The target was the medium subunit of carbon monoxide dehydrogenase.

Target sequence: MQVPGPFEYERATSVDHAVGLLDRLGEGALIVAGGHSLLPMMKLRIANPEYLVDINDLAAELSYVVTDPTLARLGAMTRHREVLESDPLAQVCPIFRDAERVIADPVVRNRGTVGGSLCQADPAEDLTTVCAVLGATVLARGPGGEREIDIDDFLLGPYETALAHNEMVIEVRIPLRLNTSSAYAKVERRVGDWAVAAAGAAVTVEDGLIAAARVGLTAVEPDAEALRALAAELVGKPAEEQTYAEAGRAAAGACEPTSDMRGSADYKRHLAGELTIRTLRTSVDRVRNAPVPSGN

Starting minibinder sequence: PPHFTEEDRRLLLELLERFFASGGRDNRLLKQLMRMFMRFGDTEEISEVLERYFAENPDYHERLQRRVMEFLRHRDVDF

Every structure and binding outcome below was computed, and none was measured.

## Candidate 1: G41V, S47L, M69F

In the starting design, the initial baseline, binder Gly41 and Ser47 only grazed the target near Leu44, while binder Met69 lay against target Leu30 and Ala47 through Pro49. The modelled interface was essentially unchanged, and the baseline was kept. Val41 and Leu47 both met target Leu44, and Phe69 reached target Glu27 and Gly28 while retaining Leu30 and Pro49. The added hydrophobic contact brought no evident benefit.

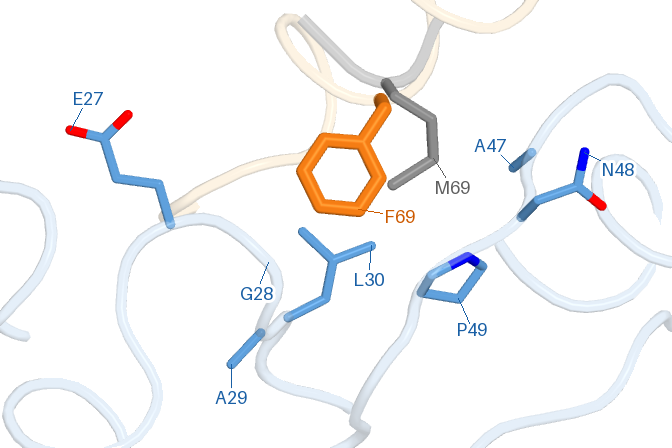
M69F near target Glu27, Leu30 and Pro49, with the old side chain gray, the new one orange and target residues blue. These views use one predicted model apiece and draw its polar contacts as dashes; the text follows the consensus of the predictions, so the two can differ.

## Candidate 2: L11V, Q65F, D78E

Binder Leu11 had no stable target contact, Gln65 hydrogen-bonded to the backbone of target Arg45, and Asp78 touched target Gly112. These substitutions made the modelled interface deteriorate and were discarded. Glu78 formed a hydrogen bond to target Thr113, and Phe65 rested on target Ile46 through Asn48. A phenyl ring cannot replace glutamine's backbone hydrogen bond, which may have contributed to the decline.

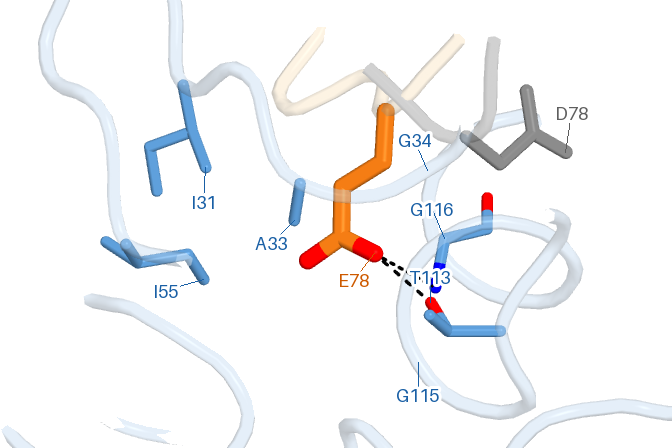
D78E beside target Ala33, Thr113 and Gly116.

## Candidate 3: K31W, Q32M, R73Y

Binder Lys31 formed salt bridges with target Asp122 and Glu125, Gln32 touched target Trp194, and Arg73 paired with target Glu27. The modelled interface held steady, so the baseline stood. Trp31 hydrogen-bonded to target Asp122, Met32 remained on target Trp194, and Tyr73 lay against target Glu27 and Gly28. Neutral side chains apparently could stand in for these charges.

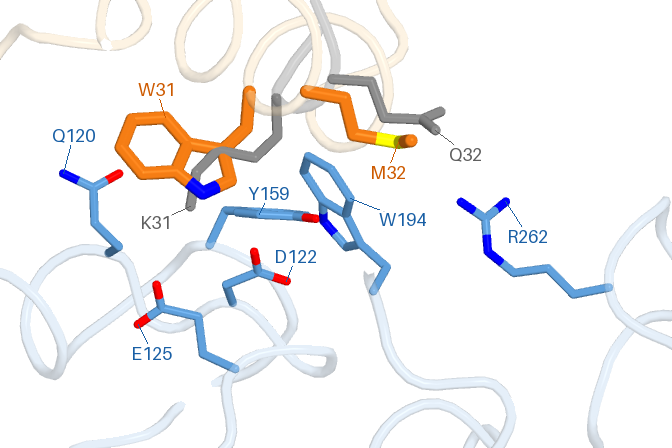
K31W and Q32M with target Asp122, Glu125 and Trp194.

## Candidate 4: F37Y, M38N, Q65M

Binder Phe37 covered target Met41, Leu44 and Ile46, Met38 touched target Ser37 and Met41, and Gln65 bonded to the target Arg45 backbone. The modelled interface deteriorated, and the candidate was dropped. Tyr37 preserved the ring's contacts, but Asn38 no longer reached target Met41, and Met65 lacked the hydrogen bond. Either loss could have mattered, as could added polarity beside a hydrophobic patch.

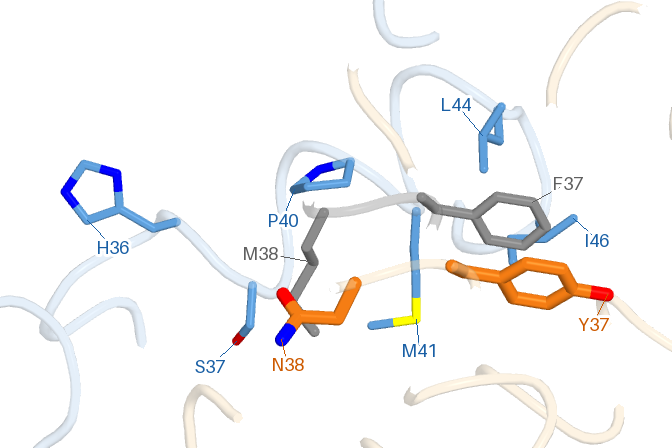
F37Y and M38N facing target Ser37, Met41, Leu44 and Ile46.

## Candidate 5: M38I, R75N

Binder Met38 contacted target Ser37 and Met41, while Arg75, in the binder's tail, hydrogen-bonded to the backbone of target Cys119 and Tyr159. No appreciable change in the modelled interface followed, and neither substitution was retained. Ile38 kept methionine's partners, and Asn75 bonded to the backbone of target Gln120 and Tyr159. Hydrogen bonding therefore seemed more important than positive charge at position 75.

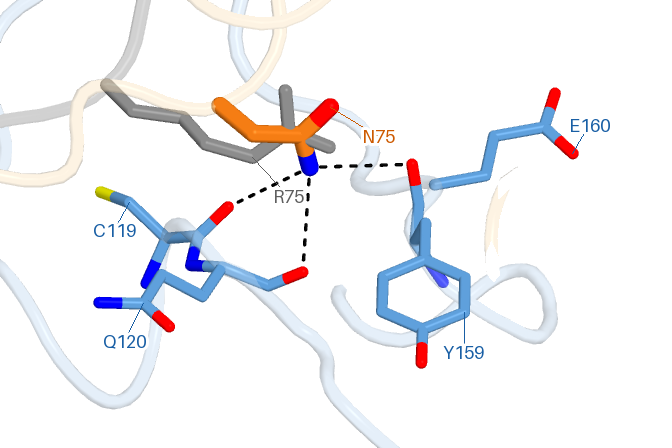
R75N alongside target Cys119, Gln120 and Tyr159.

## Candidate 6: G41Y, L50F, D76Y

Binder Gly41 brushed target Pro40 and Leu44, Leu50 rested on target Leu44, and Asp76 touched target Ile31. The modelled interface neither improved nor deteriorated, leaving the baseline in place. Tyr76 entered a pocket lined by target Ile31, Ile55, Ala76 and Met168, and the other new rings also added contacts. However, binder Met38 lost target Met41 and binder Asp42 lost its salt bridge to target Lys43, so gains and losses may have cancelled.

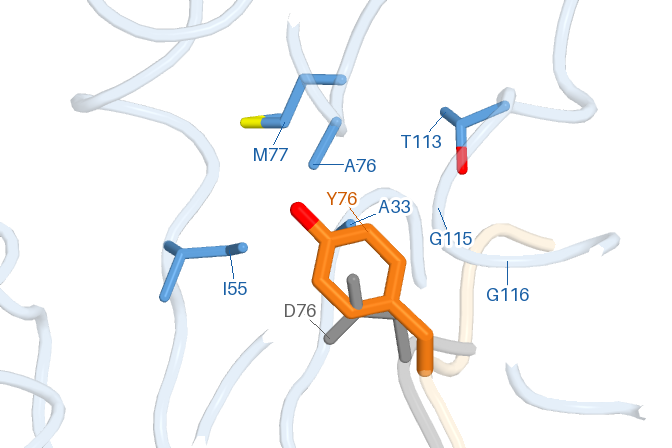
D76Y among target Ile55, Ala76, Gly115 and Gly116.

## Candidate 7: M69F, R75E

Binder Met69 sat against target Leu30 and Ala47 through Pro49, and Arg75 bonded to the backbone of target Cys119 and Tyr159. The modelled interface deteriorated sharply, and the pair was rejected. The binder could not be placed reliably, so its new contacts were unknown. Because M69F had been tolerated in candidate 1, R75E was the likelier cause. A carboxylate cannot donate hydrogen bonds and would be poorly matched to backbone carbonyls.

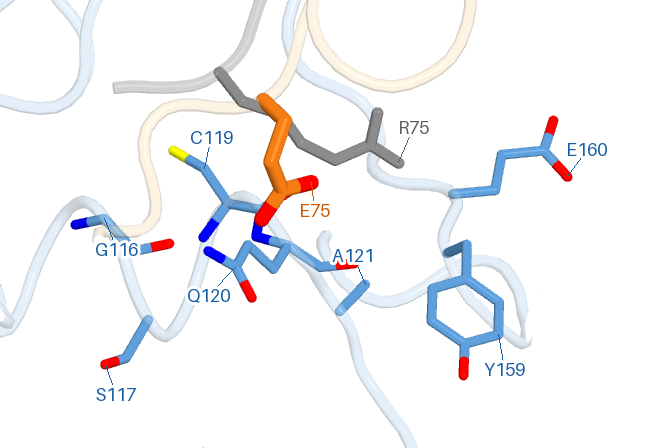
R75E overlaid on the baseline pose, near target Cys119, Gln120, Tyr159 and Glu160.

## Candidate 8: D76W, F79Y

In the binder's tail, Asp76 touched target Ile31 and Phe79 touched target Ser37. The modelled interface improved, and this candidate became the baseline. Trp76 occupied the pocket formed by target Ile31, Ile55, Ala76, Met77, Thr113, Gly115, Gly116 and Met168. Tyr79 lay against target Val107, Val108 and Arg111, and the backbone of binder residues 77 to 79 gained hydrogen bonds along target Ala33 through Ser37.

An indole probably suited this largely nonpolar pocket better than a carboxylate and may have anchored the tail. The substitutions were not tested separately, however, and tyrosine in the same pocket had brought no net gain in candidate 6.

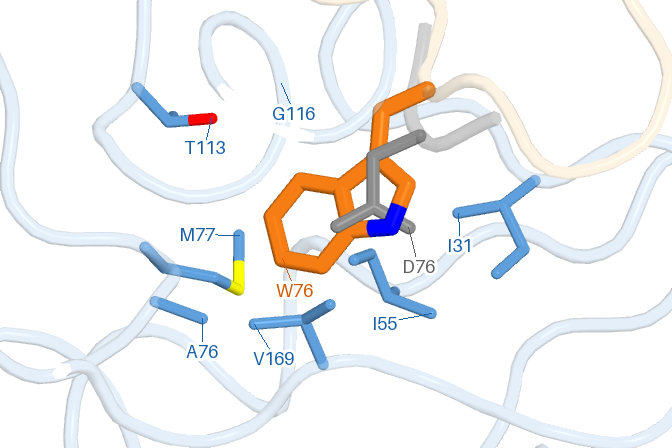
D76W among target Ile31, Ile55, Ala76, Met77 and Thr113.

## Candidate 9: D42W, Q65Y

Binder Asp42 formed a salt bridge with target Lys43, and Gln65 bonded to the target Arg45 backbone. Replacing both caused a large deterioration in the modelled interface, so candidate 8 remained the baseline. Trp42 spread over target Met1, Pro40, Lys43 and Leu44, while Tyr65 lay along target Ile46 through Asn48. The rings apparently did not compensate for the polar interactions they removed, and binder Phe54 and Met69 also lost contact with target Ile46 and Leu30, respectively.

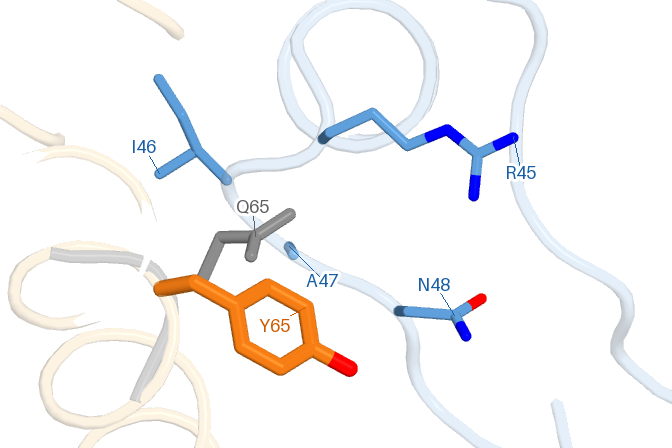
Q65Y near target Arg45 through Asn48, with the old binder overlaid on the new pose.

## Candidate 10: S47R, Y79A

Binder Ser47 made marginal contact with target Gln2 and Leu44, while Tyr79 touched target Val107, Val108 and Arg111 and bonded through its backbone to target Gly35 through Ser37. The modelled interface stayed about the same, and the baseline was retained. Arg47 met target Leu44, and Ala79 touched target Gly35 and Arg111. The ring at position 79 thus seemed dispensable, pointing to Trp76 as the likelier source of the gain in candidate 8.

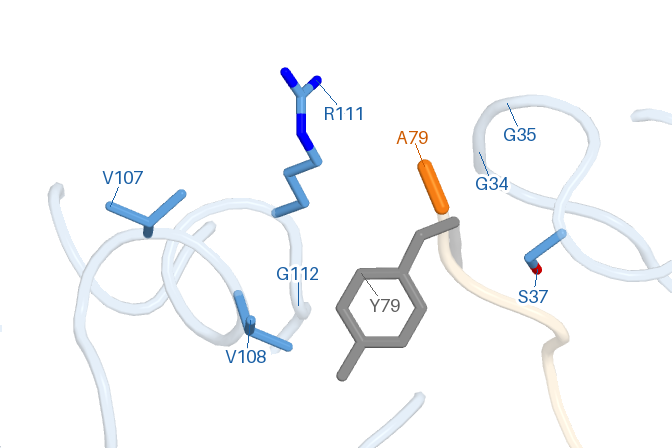
Y79A beside target Gly35, Ser37, Val107 and Arg111.

## Candidate 11: L72K, R75H

Binder Leu72 rested on target Leu30, and in this baseline Arg75 bonded to the backbone of target Gln120 and Tyr159. With both replaced, the modelled interface deteriorated, and neither substitution was kept. The binder shifted, leaving Lys72 and His75 in only faint contact with the target. Lysine was probably a poor partner for target Leu30, and histidine, unlike asparagine earlier, did not maintain the backbone hydrogen bonds.

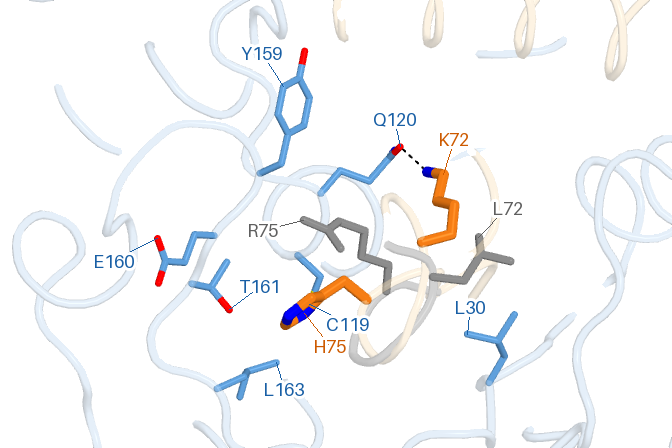
R75H and L72K with target Leu30, Cys119, Gln120 and Tyr159.

## Candidate 12: N27K, H61F, H74K

Binder Asn27 touched target Tyr159, His61 bonded to the target Arg45 backbone, and His74 bonded to the backbone of target Ala164 and His165. Together the substitutions improved the modelled interface and were carried into a new baseline. Lys27 stayed on target Tyr159, Phe61 traded the hydrogen bond for contact with target Arg45 and Ile46, and Lys74 bonded to the target Leu163 backbone. Better coverage of target Ile46 or the longer reach of Lys74 may have helped, but neither effect was isolated.

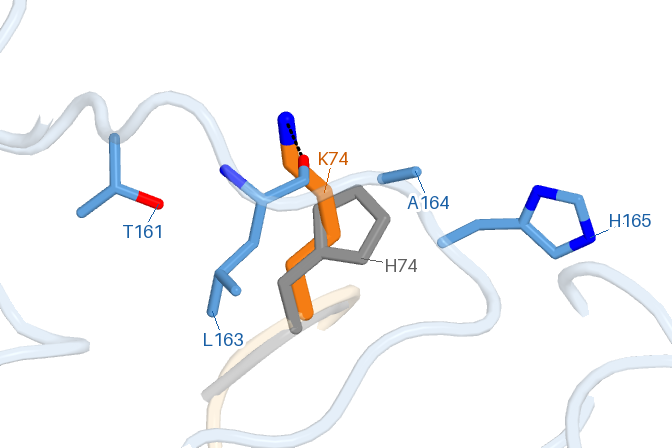
H74K next to target Leu163, Ala164 and His165.

## Candidate 13: M34I, M38I, F61M

Binder Met34 and Met38 both contacted target Met41, and Phe61 lay across target Arg45 and Ile46. The modelled interface deteriorated, so candidate 12 remained the baseline. Both isoleucines still touched target Met41, whereas Met61 kept target Ile46 but lost Arg45. Since M38I had been tolerated in candidate 5, the missing ring or a β-branched residue at helical position 34 was the more plausible cause.

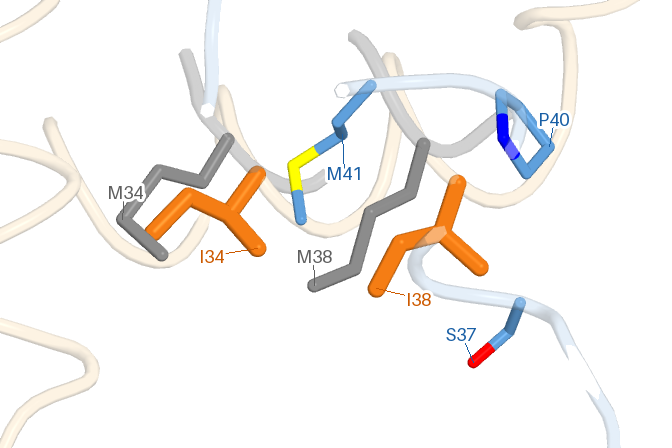
M38I and M34I facing target Ser37, Pro40 and Met41.

## Candidate 14: F37Q, I46L, F71I

Binder Phe37 spanned target Met41, Leu44 and Ile46, the binder's own Ile46 grazed target Leu44, and Phe71 rested on target Tyr159. A marked deterioration of the modelled interface followed, and the substitutions were discarded. Gln37 retained only target Met41, while Leu46 and Ile71 kept their predecessors' partners. Removing the ring from the hydrophobic patch was the likeliest cause, although salt bridges to target Asp122 and Lys43 also disappeared.

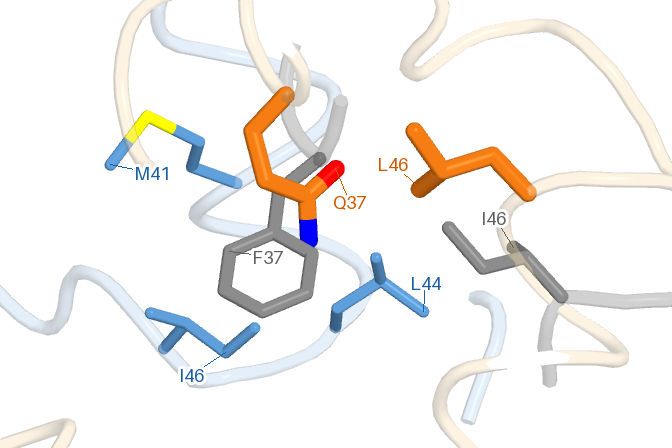
F37Q and I46L near target Met41, Leu44 and Ile46.

## The resulting design and the target's preferences

Candidate 12 was the best design overall, carrying N27K, H61F, H74K, D76W and F79Y. Its modelled interface was greatly improved over the start and was predicted with confidence.

Final sequence: PPHFTEEDRRLLLELLERFFASGGRDKRLLKQLMRMFMRFGDTEEISEVLERYFAENPDYFERLQRRVMEFLRKRWVDY

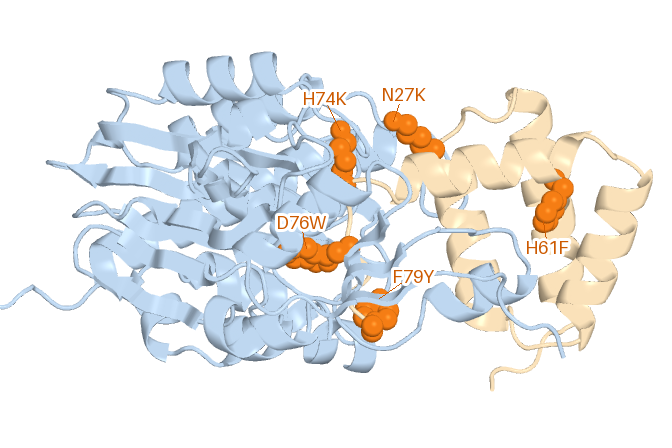
The final complex, with the target pale blue, the binder pale orange and the side chains that differ from the start as orange spheres.

The predictions favored a binder whose tail placed tryptophan at position 76 in the pocket of target Ile31, Ile55, Ala76 and Met168, with the following residues bonding to the target backbone. Position 75 suited a donor able to reach that backbone, either arginine or asparagine. On the binder's helices, the predictions favored phenylalanine at 37 and 61 and nonpolar residues at 34 and 38, covering target Met41, Leu44 and Ile46, along with leucine at 72 against target Leu30. The preferred polar residues were Gln65 at the target Arg45 backbone and, less certainly, Lys74 at the target Leu163 backbone and Asp42 beside target Lys43.

Modelled interfaces deteriorated in candidates with glutamate or histidine at binder position 75, polar replacements at 37, 38 or 72, or any tested replacement of Gln65. Added bulk at 41, 47 and 50 brought no net gain, and positions 31, 32, 73 and 79 appeared tolerant. Because substitutions were always made in groups, each of these preferences remained an inference.